A tyrosine, set in a helix beside a glutamate and one turn from a phenylalanine, marks the binding site on this target, a bacterial Na+-translocating membrane potential-generating system MpsC domain-containing protein.

Target sequence: MTKGQIEAKISEAVSKFEIEYMGRGPKQIKTIITEDIIVVRLIGFLSPTEKKLAQTKEGIELIKKVRATLFENAKDDLANLIKQVIDVDIAGIYSDVNTVNGEKVIVITLNENLEKKLSQ

Starting antibody Fv: VH: QVQLVQSGAEVKKPGASVKVSCKASGYPFLLYFIHWVRQAPGQGLEWMGRILPFYENTKYAPRLQDRVTMTRDTSTSTVYMELSSLRSEDTAVYYCARKIKRGGKEEMVWGQGTTVTVSS VL: DVVMTQSPLSLPVTLGQPASISCKSSQSFRRKNGKNYLNWFQQRPGQSPRRLIYKASNRASGVPDRFSGSGSGTDFTLKISRVEAEDVGVYYCMQDFFGRWTFGQGTRLEIK

Here is the predicted structure of the unmutated complex.
Amino acid sequence: MTKGQIEAKISEAVSKFEIEYMGRGPKQIKTIITEDIIVVRLIGFLSPTEKKLAQTKEGIELIKKVRATLFENAKDDLANLIKQVIDVDIAGIYSDVNTVNGEKVIVITLNENLEKKLSQ
Amino acid sequence: QVQLVQSGAEVKKPGASVKVSCKASGYPFLLYFIHWVRQAPGQGLEWMGRILPFYENTKYAPRLQDRVTMTRDTSTSTVYMELSSLRSEDTAVYYCARKIKRGGKEEMVWGQGTTVTVSS
Amino acid sequence: DVVMTQSPLSLPVTLGQPASISCKSSQSFRRKNGKNYLNWFQQRPGQSPRRLIYKASNRASGVPDRFSGSGSGTDFTLKISRVEAEDVGVYYCMQDFFGRWTFGQGTRLEIK
């Protein structure tokens, strides 16, 4: 499989994860494999309620805390889905949300260079 | 400490519905999945489905998805499992369960079980 | 789709002797990662199930050292090094993949 095909399958896995855990998928999702890192960018993931909460500093902090907790509770399941797409070990999974533009970033660090492995 | 306390035993006729409750305490109720598992007399464990209370997001076993509904009440920290169109083969003990981590180790908390008897 | 097959289904054991229970999954995973999703449960008569082993080989809290799990890919084993009277019950393997749980049929362990 090509790098682009693997990136697309990772996007599908992350979208499935978001639907299952957050009740809806993002409007757009983009995955980039570079060296030993996978970066997944999710656009349009905030609900209308969360958009309203994001109008205050306290609401922003609440959204981030809830989302971080849900992610931590479920990140092993995400890792397990990603492991069905790639043949390298995962070193770490990280995420954060930008409540101003409704974007989420997931970063997956790997124990070896996946980009190079896929080019061989 | 995490506890799940279920409603009491029920006797139902074929064609009726049953709604079993599972009251959670000792943790942030909204942020963790609760699963439902049943066990017919003398038989093994059967997974029925799960709910994430925050979004009321559900996933059901395919064999049951047209008859099972899971809901929650945030004010009482309670999830419900409703099974409709009851048949004699639905006679079972019904458990709610939650995955937890303690000191980096995975564990499970189970409710005490609710006996549902379906008889004419 | 996923079927978890246990053997034996009935396991009479002499007190103090070892016991071994097999679990086979119909689903394979890349890099033999099936171990990451494999659990063992014990259910004593009239009680809720109790997790013994997670990720194929890790003991849950409070589980005695005589219980051990092994395996990868699709083949997994629960071993009890010396069976005690309190070990009577039914043992289940279970796959937890992406929040879907699939149980084996159970193995009834009893003292003969």

Numbering runs sequentially along each chain. Binder residues carry a VH or VL label, and unlabelled ones, like that tyrosine, Tyr21, belong to the target. All structures and outcomes here are predictions, with no affinity measurements behind them. Each trial modifies the parent sequence, meaning the best design so far.

## Trial 1: VH 31

VH Leu31 rests against Thr69 and Leu70 and has a backbone hydrogen bond to Asn73, so what does VH L31F do? The variant ranks worse and is dropped. It cannot be placed reliably on the target, so crowding by the ring is only a guess.

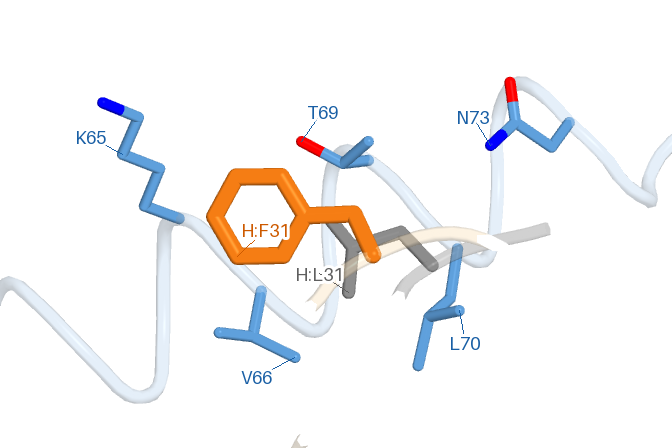
VH L31F near Thr69, Leu70 and Asn73, with the old side chain gray, the new one orange and target residues blue. Each close-up shows one of several predicted models, with close polar atoms joined by dashes; only those that persist from model to model count as bonds in the text.

## Trial 2: VH 31, VL 31 and 99

What about the smaller VH L31V, together with VL R31Y and VL G99L? VL Arg31 contacts Asp87 and pairs with Asp89, while VL Gly99 has no stable partner.

Computed binding is about level, and the parent sequence stays. VH Val31 keeps the leucine's contacts and adds Val66, VL Tyr31 meets Gln84, and VL Leu99 reaches Tyr21. Losing the salt bridge and VL Arg30's hold on Gln84 may cancel these gains.

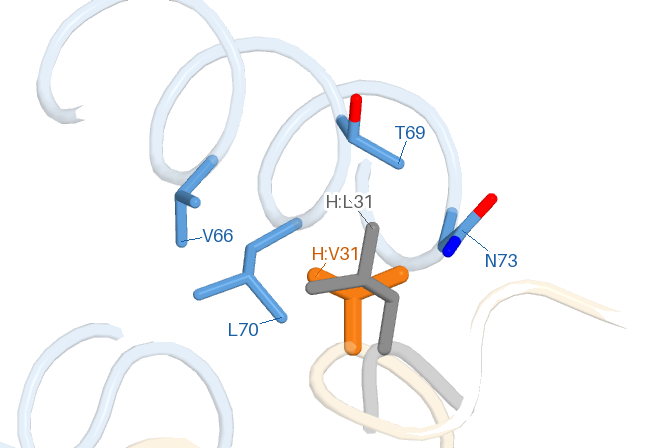
VH L31V beside Val66, Thr69, Leu70 and Asn73.

## Trial 3: VH 52 and 54, VL 37

VH Leu52 touches Leu70, VH Phe54 touches Val66, and VL Tyr37 lies against Asn80. How do VH L52D, VH F54L and VL Y37H fare?

They rank far worse and are discarded, with no dependable model of the complex. Placing a charged aspartate against greasy Leu70 is a plausible cost, though the other substitutions may share the blame.

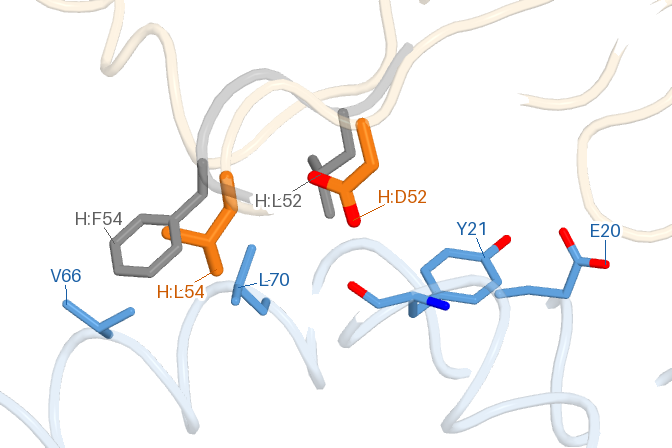
VH F54L and VH L52D overlaid on the earlier pose, near Tyr21, Val66 and Leu70.

## Trial 4: VH 54, VL 98

VL Phe98 spreads across Lys16, Phe17, Glu20, Tyr21 and Leu81. What happens with VL F98V, plus VH F54H beside Val66?

Computed binding falls sharply, and neither is kept. No trustworthy structure emerges. Valine may be too short for its patch, or histidine too polar for its neighbour.

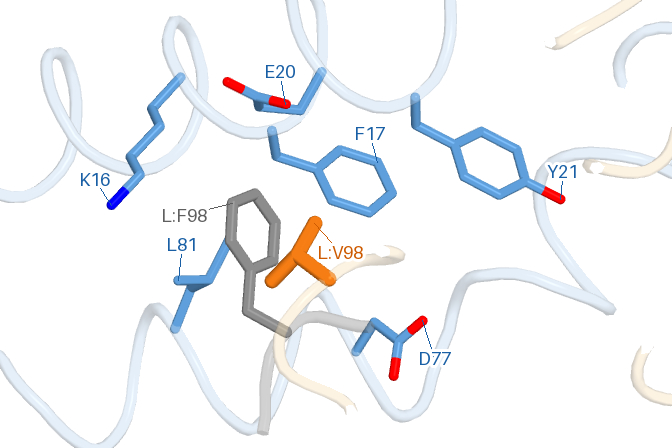
VL F98V among Phe17, Glu20, Tyr21 and Leu81.

## Trial 5: VH 102, VL 37 and 98

Suppose the same phenylalanine becomes leucine, VL F98L, while VL Y37F removes a hydroxyl near Asn80 and VH R102T replaces an arginine with no lasting contact. Which way does the ranking move?

The design ranks better, and all three substitutions enter the parent sequence. VL Leu98 retains Phe17, Glu20 and Leu81 and gains Asp77, including a backbone hydrogen bond. VL Phe37 now lies along Asp76, Asp77 and Asn80, while VH Thr102 stays unengaged. A closer fit around Asp77 may be the reason, but no single substitution can be credited.

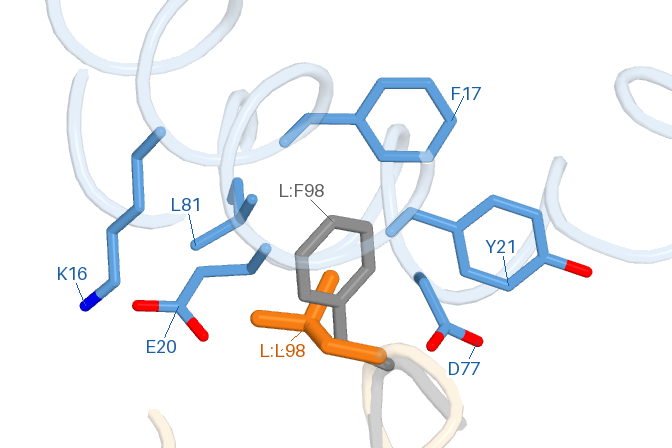
VL F98L near Phe17, Glu20, Asp77 and Leu81, with the old binder overlaid on the new pose.

## Trial 6: VH 55

In the updated complex, VH Tyr55 hydrogen-bonds to Glu50 and Arg67 and leans on Glu50 and Val66. Does removing its hydroxyl with VH Y55F matter?

The ranking hardly moves, so tyrosine stays. Phenylalanine still presses against Glu50 and Arg67, suggesting that ring contact can make up for the hydrogen bonds.

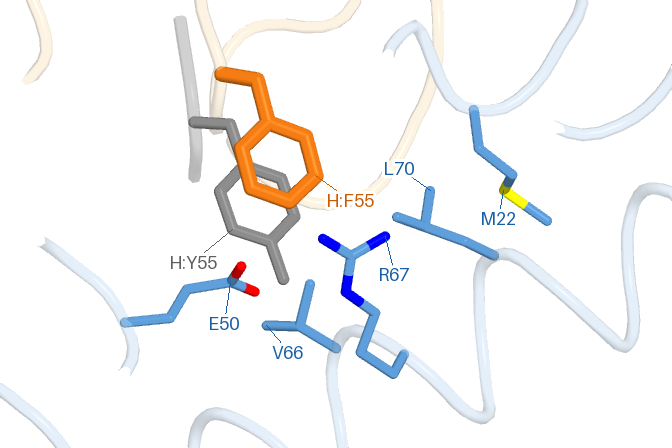
VH Y55F beside Glu50, Val66 and Arg67.

## Trial 7: VH 31, VL 97

VH Leu31 now covers Lys65, Val66 and Thr69, and VL Phe97 covers Asp77 and Leu81. What follows from VH L31S with VL F97R?

The pair is expected to hurt and is set aside. Serine no longer reaches Lys65, and arginine lands near the likewise positive Lys16. Both reduced nonpolar contact and charge repulsion could contribute.

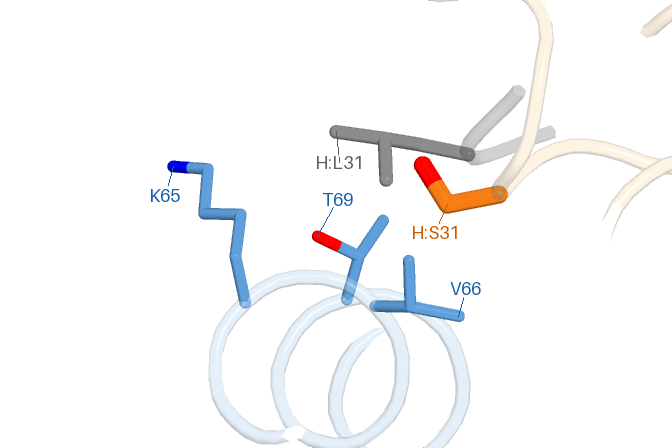
VH L31S near Lys65, Val66 and Thr69.

## Trial 8: VL 55

VL Lys55 forms a salt bridge with Asp76, so how does VL K55R compare? It ranks about the same, and lysine is retained. Arginine makes the same bridge, so either positive side chain seems to serve.

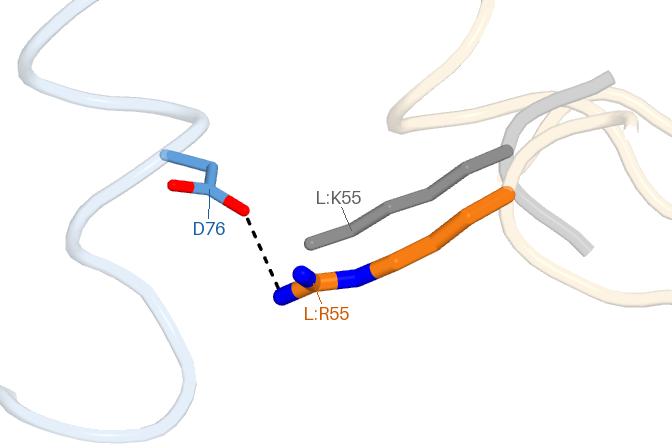
VL K55R opposite Asp76.

## Trial 9: VL 31

VL Arg31 at this stage simply rests on Asp87. What does VL R31L bring?

Computed binding goes up, and the substitution is carried forward. Leucine settles against Asp76, Ala79 and Asn80, with a backbone hydrogen bond to Asn80. Nearby, VL Arg30 trades its hydrogen bonding at Gln84 for Asn80, and VL Asn36 bonds to Asp76. A compact nonpolar residue probably helps the loop sit along this helix.

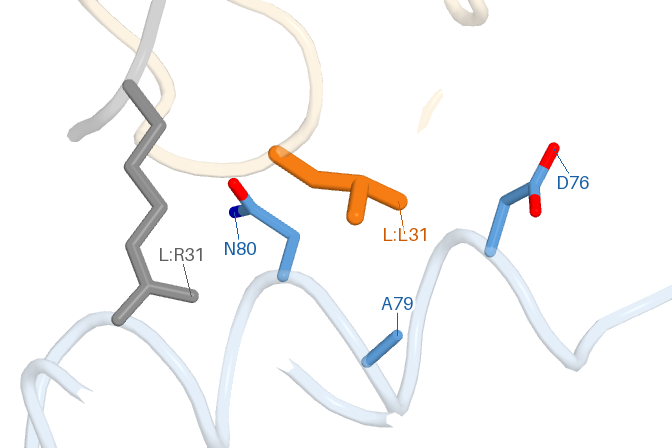
VL R31L near Asp76, Ala79 and Asn80, with the old binder overlaid on the new pose.

## Trial 10: VL 98

VL Leu98 sits among Phe17, Glu20 and Leu81. What does a positive charge do here, through VL L98R?

The variant ranks worse, leaving leucine in place. Arginine forms a salt bridge with Glu20 and keeps the backbone bond to Asp77, but gives up the packing against Phe17 and Leu81. The ion pair apparently cannot repay that loss.

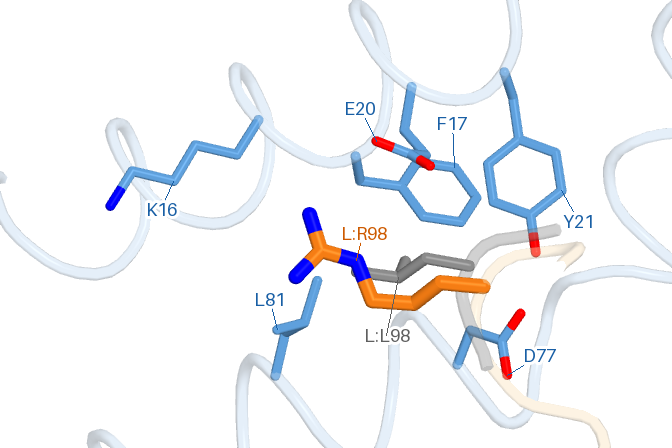
VL L98R among Phe17, Glu20, Asp77 and Leu81.

## Trial 11: VL 29 and 55

VL Phe29 lies against Asn80, and VL Lys55 now only grazes Asp76. How do VL F29S and VL K55F perform?

Computed binding goes down, and both are rejected. Serine loses touch with the target, while the new phenylalanine merely brushes Asp76. The cost may come from the missing ring, the missing positive charge or the hydrogen bonds that neighbouring VL Arg30 loses.

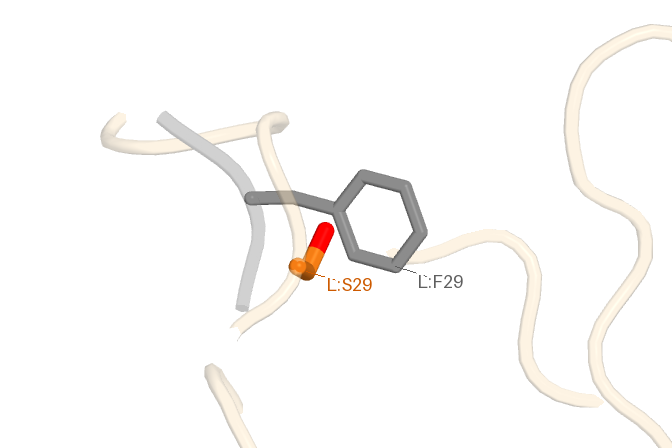
VL F29S, with the old binder overlaid on the new pose and no target residue close enough to draw.

## Trial 12: VH 28, VL 101

Neither VH Pro28 nor VL Trp101 consistently touches the target. Do VH P28E and VL W101F change anything?

Together they are expected to help, and both join the parent sequence. VH Glu28 forms a salt bridge with Lys65, whereas VL Phe101 finds no regular partner. The new charge pair is the visible explanation, although an indirect effect of the smaller ring cannot be excluded.

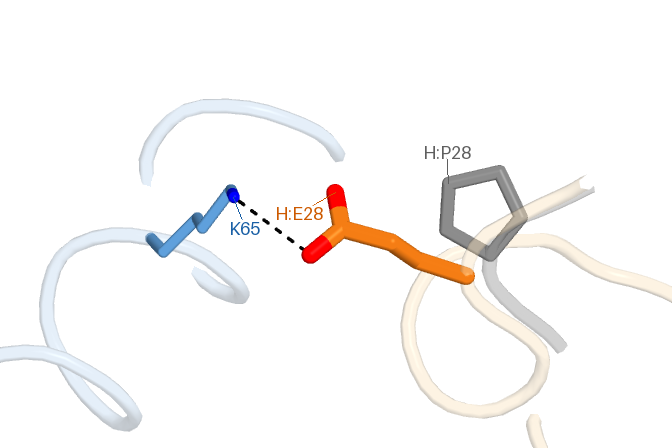
VH P28E opposite Lys65.

## Trial 13: VH 52

With VH Leu52 against Leu70, what is the effect of the bulkier VH L52F? Computed binding is essentially unchanged, and leucine stays. The ring touches Val66 as well as Leu70, so there appears to be room for more hydrophobic bulk but little reward.

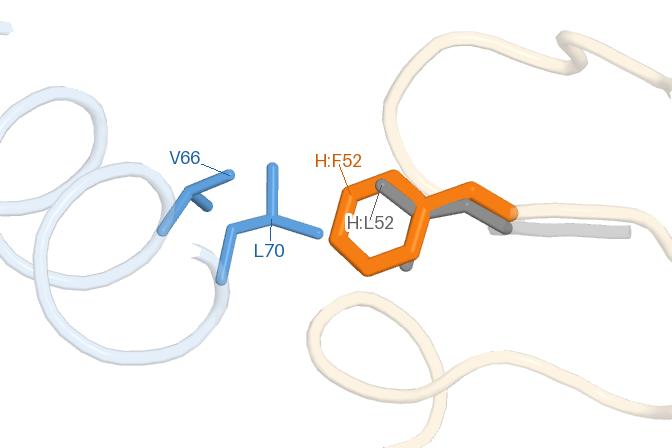
VH L52F beside Val66 and Leu70.

## Trial 14: VH 99 and 100, VL 30

VH Lys99 and VH Ile100 lack stable contacts, and VL Arg30 just skims Asn80 and Gln84. Where do VH K99L, VH I100T and VL R30L leave the design?

It ranks roughly where it did, and none is adopted. Both new VH residues brush Asn73, VL Leu30 sits free, and nearby VH backbone bonds form to Glu72 and Asn73. Why those bonds bring no gain is unclear.

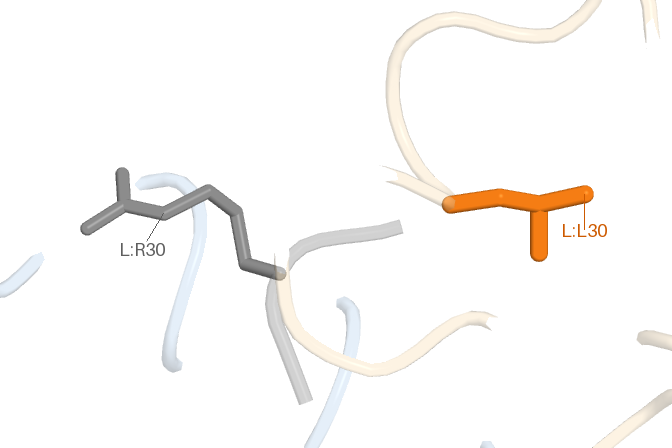
VL R30L, with the old binder overlaid on the new pose and no target residue within drawing range.

## Trial 15: VH 55, VL 97

VH Tyr55 bonds to Glu50 and Arg67, while VL Phe97 spans Asp77, Asn80 and Leu81. What comes of VH Y55H with VL F97N?

The design ranks far worse, and the parent sequence stands. Histidine touches Glu50 without the hydrogen bonds, asparagine disengages, and VL Leu98 loses its backbone bond to Asp77. Since VH Y55F shed the tyrosine's bonds harmlessly, losing the VL ring is the likelier cause, though histidine may contribute.

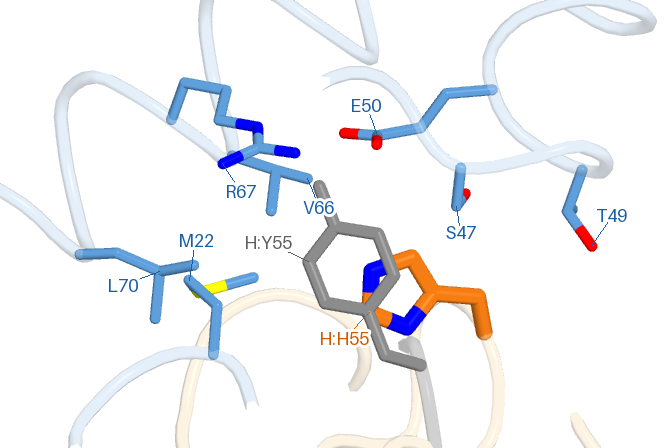
VH Y55H near Glu50, Val66 and Arg67.

## What the target wants

The best design comes from trial 12 and ranks far better than the start. It carries VH P28E and R102T with VL R31L, Y37F, F98L and W101F.

Final sequence: VH: QVQLVQSGAEVKKPGASVKVSCKASGYEFLLYFIHWVRQAPGQGLEWMGRILPFYENTKYAPRLQDRVTMTRDTSTSTVYMELSSLRSEDTAVYYCARKIKTGGKEEMVWGQGTTVTVSS VL: DVVMTQSPLSLPVTLGQPASISCKSSQSFRLKNGKNFLNWFQQRPGQSPRRLIYKASNRASGVPDRFSGSGSGTDFTLKISRVEAEDVGVYYCMQDFLGRFTFGQGTRLEIK

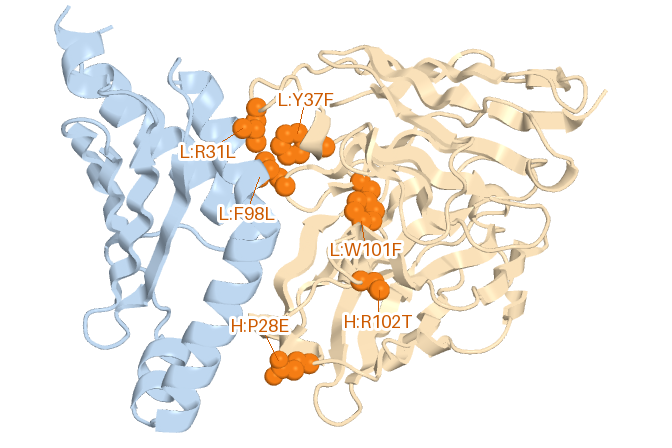
The final complex, with the target pale blue, the binder pale orange and side chains that differ from the start as orange spheres.

The predictions favor nonpolar side chains laid along the target's helices. VL Phe37, Phe97 and Leu98 cover Asp76, Asp77, Asn80 and Leu81, with the leucine also reaching Glu20. Leucine is preferred to arginine at VL 31, although its contacts are not among the firm ones in the final model. VH Leu31, Phe33, Leu52 and Phe54 cover the hydrophobic surface around Tyr21, Val66 and Leu70. VH 52 also accepts phenylalanine, and VH 55 takes tyrosine or phenylalanine.

Charges suit the models where they meet a partner without displacing a hydrophobic contact: glutamate at VH 28 facing Lys65, and lysine or arginine at VL 55 facing Asp76. The predictions argue against phenylalanine at VH 31 and arginine at VL 98. Less certainly, because these substitutions came in groups, they disfavor polar or charged replacements at VH 31, 52 and 54 and at VL 29 and 97, as well as valine at VL 98.